# Fitting a nanobody to the dioxygenase domain of a prolyl 4-hydroxylase

A surface made of β-strands and their adjoining loops poses a mixed chemical problem. Its aliphatic and aromatic side chains are favorable to bury, but its polar groups give up water at a cost unless a partner supplies new hydrogen bonds or a complementary charge. The site considered here lies on the Fe2OG dioxygenase domain of prolyl 4-hydroxylase subunit alpha from *Dictyostelium discoideum*, and the binder is a 125-residue nanobody (VHH).

Target sequence: NFNSIKTQTQLAVYLNGGRYIKHRDSFYSSESLTISRRITMIYYVNKDWKKGDGGELRLYTNNPNNTNQKELKQTEEFIDIEPIADRLLIFLSPFLEHEVLQCNFEPRIAITTWIY

Starting nanobody sequence: EVQLLESGGGEVQPGGSLRLSCAASGFTFSNYVMSWYRQAPGKQREWVSTIFRRGITLYAESVKGRFTISRDNAKNTLYLQMSSLRAEDTAVYYCAKARPNTVALPTNPQSYDYWGQGTLVTVKP

Computed backbone of the complex, before any changes:
Amino acid sequence: NFNSIKTQTQLAVYLNGGRYIKHRDSFYSSESLTISRRITMIYYVNKDWKKGDGGELRLYTNNPNNTNQKELKQTEEFIDIEPIADRLLIFLSPFLEHEVLQCNFEPRIAITTWIY
Amino acid sequence: EVQLLESGGGEVQPGGSLRLSCAASGFTFSNYVMSWYRQAPGKQREWVSTIFRRGITLYAESVKGRFTISRDNAKNTLYLQMSSLRAEDTAVYYCAKARPNTVALPTNPQSYDYWGQGTLVTVKP
């Protein structure tokens, strides 16, 4: 019997013009690890998505090598994940900032599961 | 005033079919995402299906392949064609109008600002 794994699943839909600003799905803390989201899994179902449609998931992969204030603005590193059908994206919830770039189409559909 | 009026419910034998309608007024129907929900006695409202403004549809796993959501924007009417009905489909069925947000959670009842009064579907044992 498995009785200790907690999950939450959400169906999220973005319409034309929809976006979600940069965020994390949880914050790392030793006291909150037992009740916080640990793993983010996103399954995309947008069968007709094409380049230019928008709605990419921007994953910030920042390297902590910024050593002065001038370089802080230039050190953001990211990859853009196209939200194409049958793509499964998995990352650690407290460590990757991300955003949904503005959609130029609708609907942009994703099924997100968080594991606690 | 937004109004949603469901009709087409009734009693049916297992394996039977019904077509539900939801007549909408008081808003520009074609601009909104629309959904069906249902509520069985003693249970919480459960998402059934959603149709988006451009016609893409989503279904709960329990009804996929048996139910078809559709809309007629000229008649301001939402439909749910139900087939292969089972006893567990017995419920009051509700039409719901989504809020005008650009991000939606179709399976969350808080995404909807107006609900109809419901129409009862009874599938005999």

All structures and binding outcomes described here are computed predictions, not measurements. Residues are numbered sequentially along each chain, without an antibody numbering scheme. Each round is compared with the current lead, initially the starting design, which cannot be placed on the target with confidence.

## 1. R53F and A104M

The binder receives R53F in CDR2 and A104M in CDR3, where neither original residue has an assignable contact. It would seem that the pair leaves predicted affinity lower. The variant also lacks a reliable pose, so contacts cannot explain the loss, and neither change can be singled out.

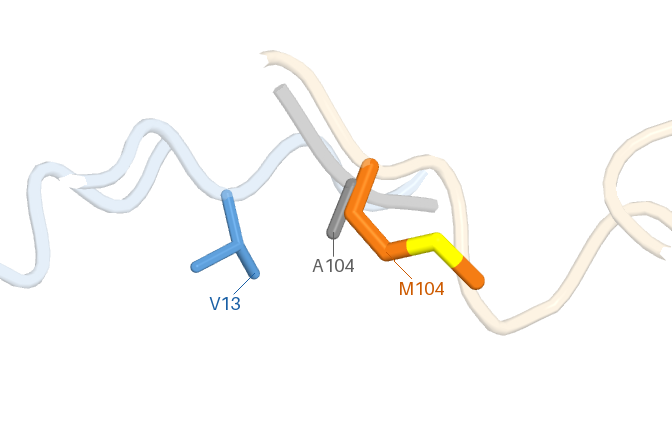
Binder change A104M near target V13, with the old side chain in gray, the new one in orange and the target in blue. Throughout, dashed lines are the polar contacts of just the one model drawn; the text goes by what most predictions agree on, which may be fewer bonds.

## 2. V103K and T107M

Within CDR3, V103K introduces a positive charge and T107M removes a hydroxyl, at positions with no known partners. For this variant, we would expect binding to be probably weaker than the current lead's. Its placement is uncertain and offers no explanation.

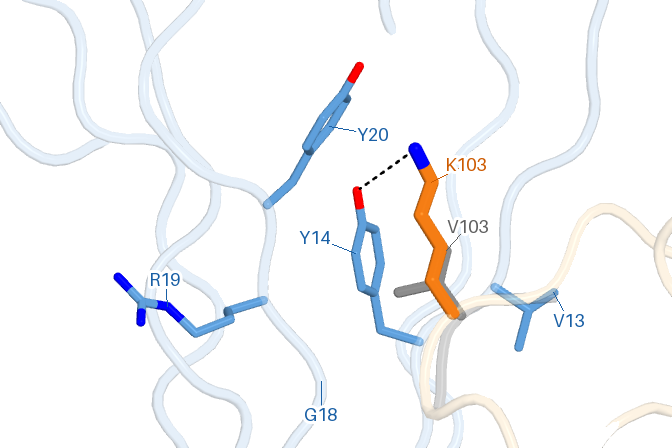
Binder change V103K with target V13, Y14, G18, R19 and Y20.

## 3. R53I

R53I exchanges a long, charged binder side chain of undetermined contacts for a branched hydrocarbon. The variant's predicted affinity is lower than the current lead's, and no dependable pose emerges. Both variants lacking R53 fare worse, which suggests that its charge or reach is useful, although only this round isolates the position.

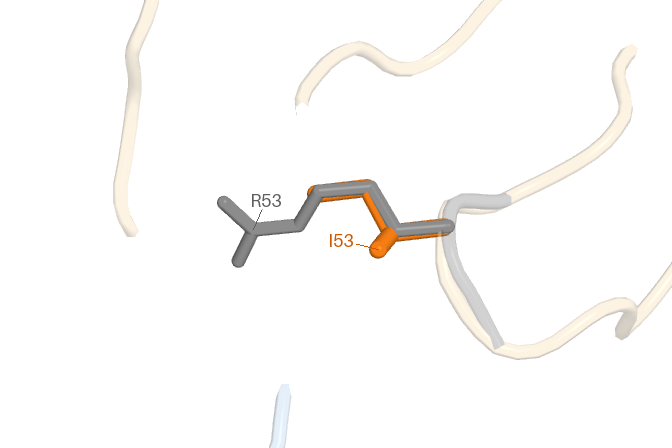
Binder change R53I, with the old binder laid onto the new pose and no target residue near enough to draw.

## 4. I56M and V103Y

I56M puts a flexible thioether in CDR2, while V103Y puts an aromatic ring in CDR3. What the original residues touch is unresolved. Computed against the current lead, the outcome is negative for binding. The complex remains poorly defined, and either change could be responsible.

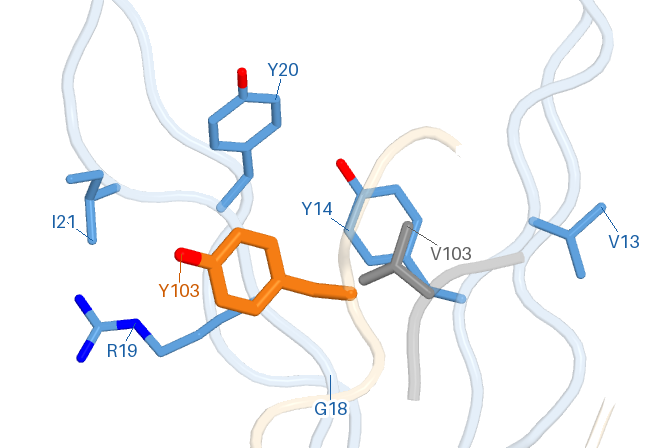
Binder change V103Y with target V13, Y14 and G18 through I21.

## 5. I56Y and L105I

I56Y is combined with L105I, which moves the branch point of a CDR3 side chain. Neither old residue has established contacts. Following these changes, the binder is predicted to hold the target about as tightly as the current lead.

A pose can now be read, with binder Y56 against target P107 and I109, and binder I105 against target Q10. These contacts bring no evident advantage, and the changes are not kept.

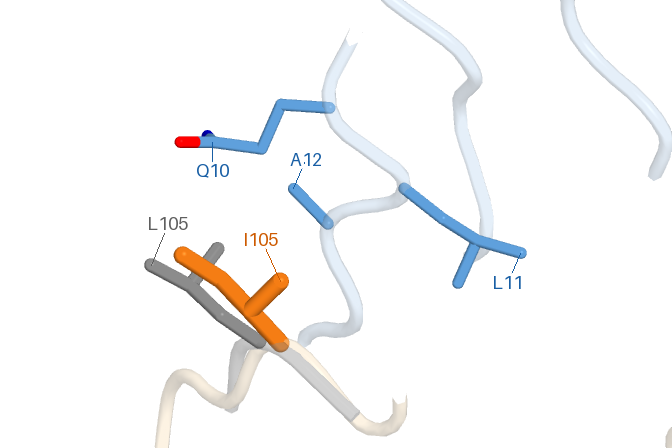
Binder change L105I with target Q10, L11 and A12.

## 6. N101M

N101M replaces a CDR3 amide, which has no identified partner, with a nonpolar chain. The change appears to leave modelled affinity lower. Asparagine often supports turns within a loop, but without a trustworthy pose that explanation is conjecture.

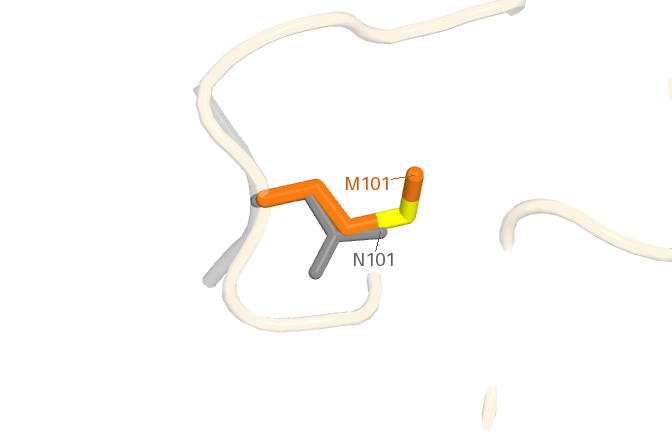
Binder change N101M, with no target residue close enough to be shown.

## 7. L105W

L105W installs the largest aromatic side chain in place of a binder leucine whose contacts are still unknown. For this variant, we would expect weaker binding than the current lead's. It has no clear placement, but the tolerance of isoleucine in round 5 hints that bulk is the difficulty.

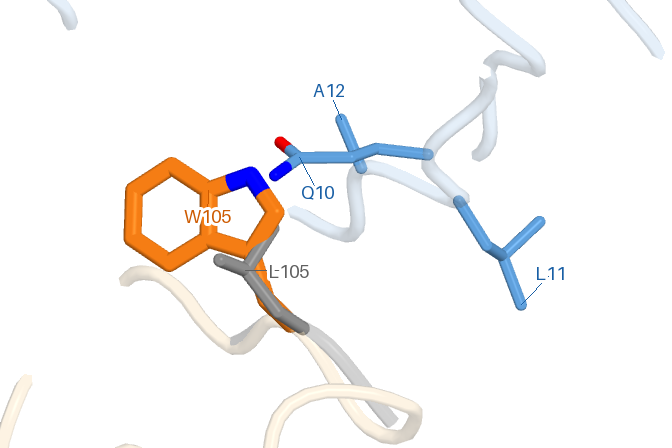
Binder change L105W with target Q10, L11 and A12.

## 8. T102A and V103I

T102A trims one CDR3 residue and V103I lengthens its neighbor, neither having defined contacts beforehand. Predicted affinity is probably lower than the current lead's. The variant's position on the target is too uncertain to show why, and the starting design remains the lead.

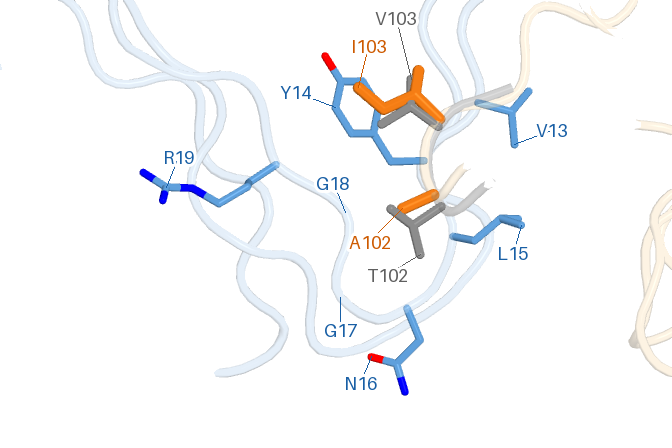
Binder changes T102A and V103I with the target stretch from V13 to R19.

## 9. V103I

V103I is now made alone, adding a methylene to a valine with no assigned partner. Computed against the current lead, the result is positive for binding, and the change is carried forward.

The complex has an interpretable pose, in which binder I103 rests against target Y14. The longer hydrocarbon plausibly fits the tyrosine better. Lysine and tyrosine appeared at binder position 103 only alongside other changes, so their own effects are unknown. Comparison with round 8 suggests that T102A is unfavorable in this background.

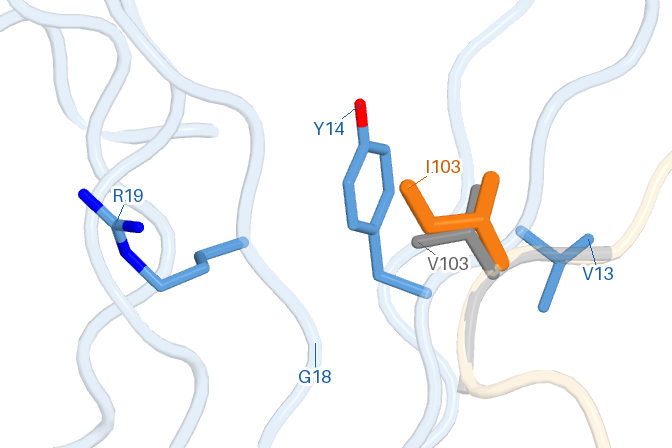
Binder change V103I with target V13, Y14, G18 and R19.

## 10. P106M

P106M replaces a CDR3 proline that lies against target L11 and V13. Following this change, the binder is predicted to bind far less tightly, and its pose is no longer reliable. Proline both offers a compact nonpolar surface and restricts the backbone, so methionine may disturb the packing and the loop's shape together.

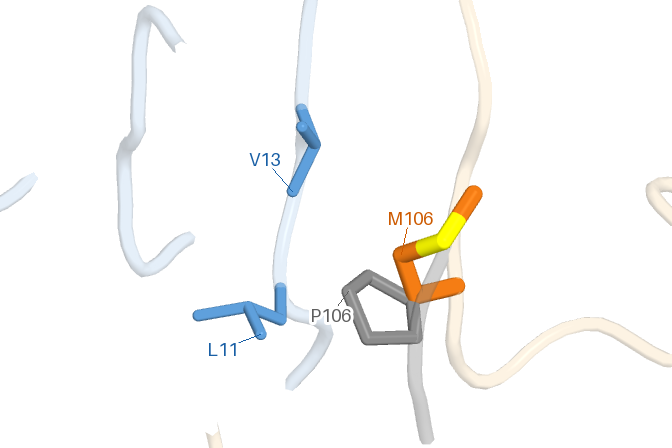
Binder change P106M with target L11 and V13.

## 11. I56E

I56E introduces a negative charge where the binder's isoleucine touches target P107. It would seem that this leaves predicted affinity where it was, and the lead is unchanged.

E56 still meets P107, presumably through its methylene groups. Elsewhere, binder W47 gains contact with target L11, binder R54 hydrogen-bonds to the backbone of target E106, and binder T102 reaches target G17. These additions yield no apparent net benefit.

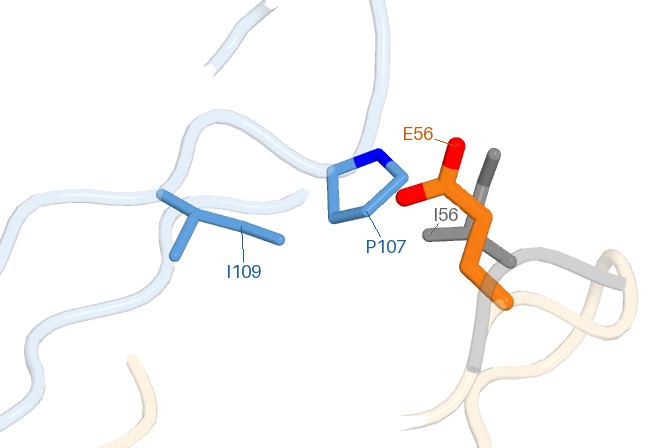
Binder change I56E with target P107 and I109.

## 12. A104L

A104L enlarges a CDR3 residue whose backbone hydrogen-bonds to that of target V13. For this variant, we would expect binding to be far stronger than the current lead's, and it becomes the new lead.

L104 preserves the hydrogen bond and adds packing against target L15. The likely benefit is nonpolar burial from a position already held by its backbone. Methionine might have done likewise in round 1, but it was accompanied by the loss of R53 and lacked I103.

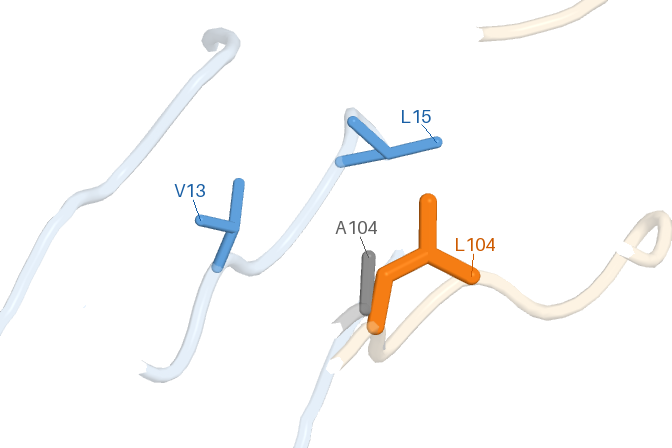
Binder change A104L with target V13 and L15.

## 13. L58V

L58V shortens a CDR2 side chain that spans target L11 and I109. The variant's predicted affinity is similar to the current lead's, and it is not adopted. V58 keeps L11 but loses I109, while binder W47 comes into contact with L11, possibly compensating.

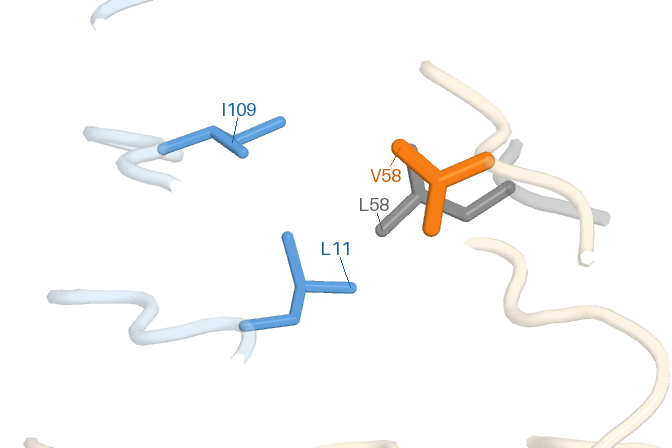
Binder change L58V with target L11 and I109.

## 14. I56E and T102A

I56E and T102A are made together. In the current lead, binder I56 touches target P107, while binder T102 contacts target G17 and forms a backbone hydrogen bond with target L15. The computed outcome is slightly positive for binding, and both changes are retained.

E56 stays against P107, and A102 keeps the hydrogen bond but loses G17. These contacts do not explain the gain, and neither change is isolated in this background. The contrast with round 8 suggests that the effect of T102A depends on the surrounding sequence.

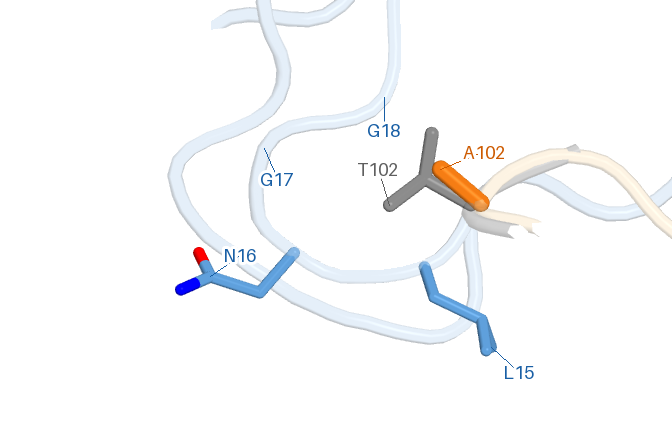
Binder change T102A with target L15, N16, G17 and G18.

## The resulting design and the preferences of the site

The best design overall comes from round 14 and carries I56E, T102A, V103I and A104L. It is predicted to bind far better than the starting nanobody, with moderate confidence in the modelled interface.

Final sequence: EVQLLESGGGEVQPGGSLRLSCAASGFTFSNYVMSWYRQAPGKQREWVSTIFRRGETLYAESVKGRFTISRDNAKNTLYLQMSSLRAEDTAVYYCAKARPNAILLPTNPQSYDYWGQGTLVTVKP

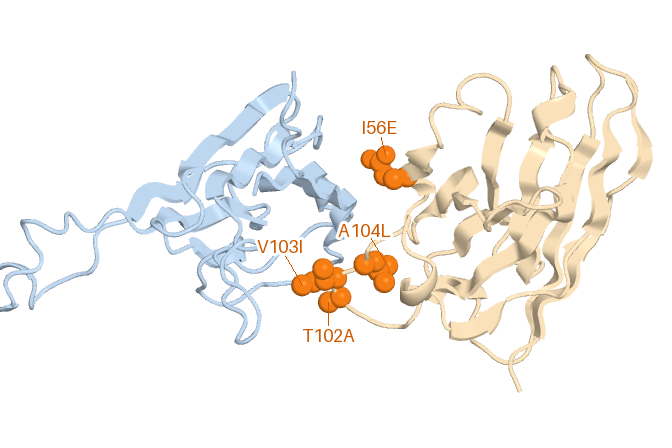
The whole final complex, with the target in pale blue, the binder in pale orange and side chains that differ from the start as orange spheres.

The predictions favor a CDR3 that pairs its backbone with the target's, binder residue 102 with L15 and binder residue 104 with V13, and surrounds that pairing with nonpolar side chains. The clearest preferences are isoleucine at 103 against target Y14, leucine at 104 against target L15, and proline at 106 against target L11 and V13. Binder position 105, beside target Q10 and A12, appears to suit a medium-sized aliphatic residue.

Outside CDR3, they favor keeping binder R53, which in the final model contacts target L15 and forms a salt bridge with target E106. Binder V33 meets target L15, F52 meets target V13 and P107, and R54 meets target E106, although these positions were never varied. Binder position 56 accepts isoleucine or glutamate, and position 58 leucine or valine. The predictions argue against hydrophobic replacements for binder R53, methionine at 101, tryptophan at 105 and, most strongly, exchanging P106 for methionine.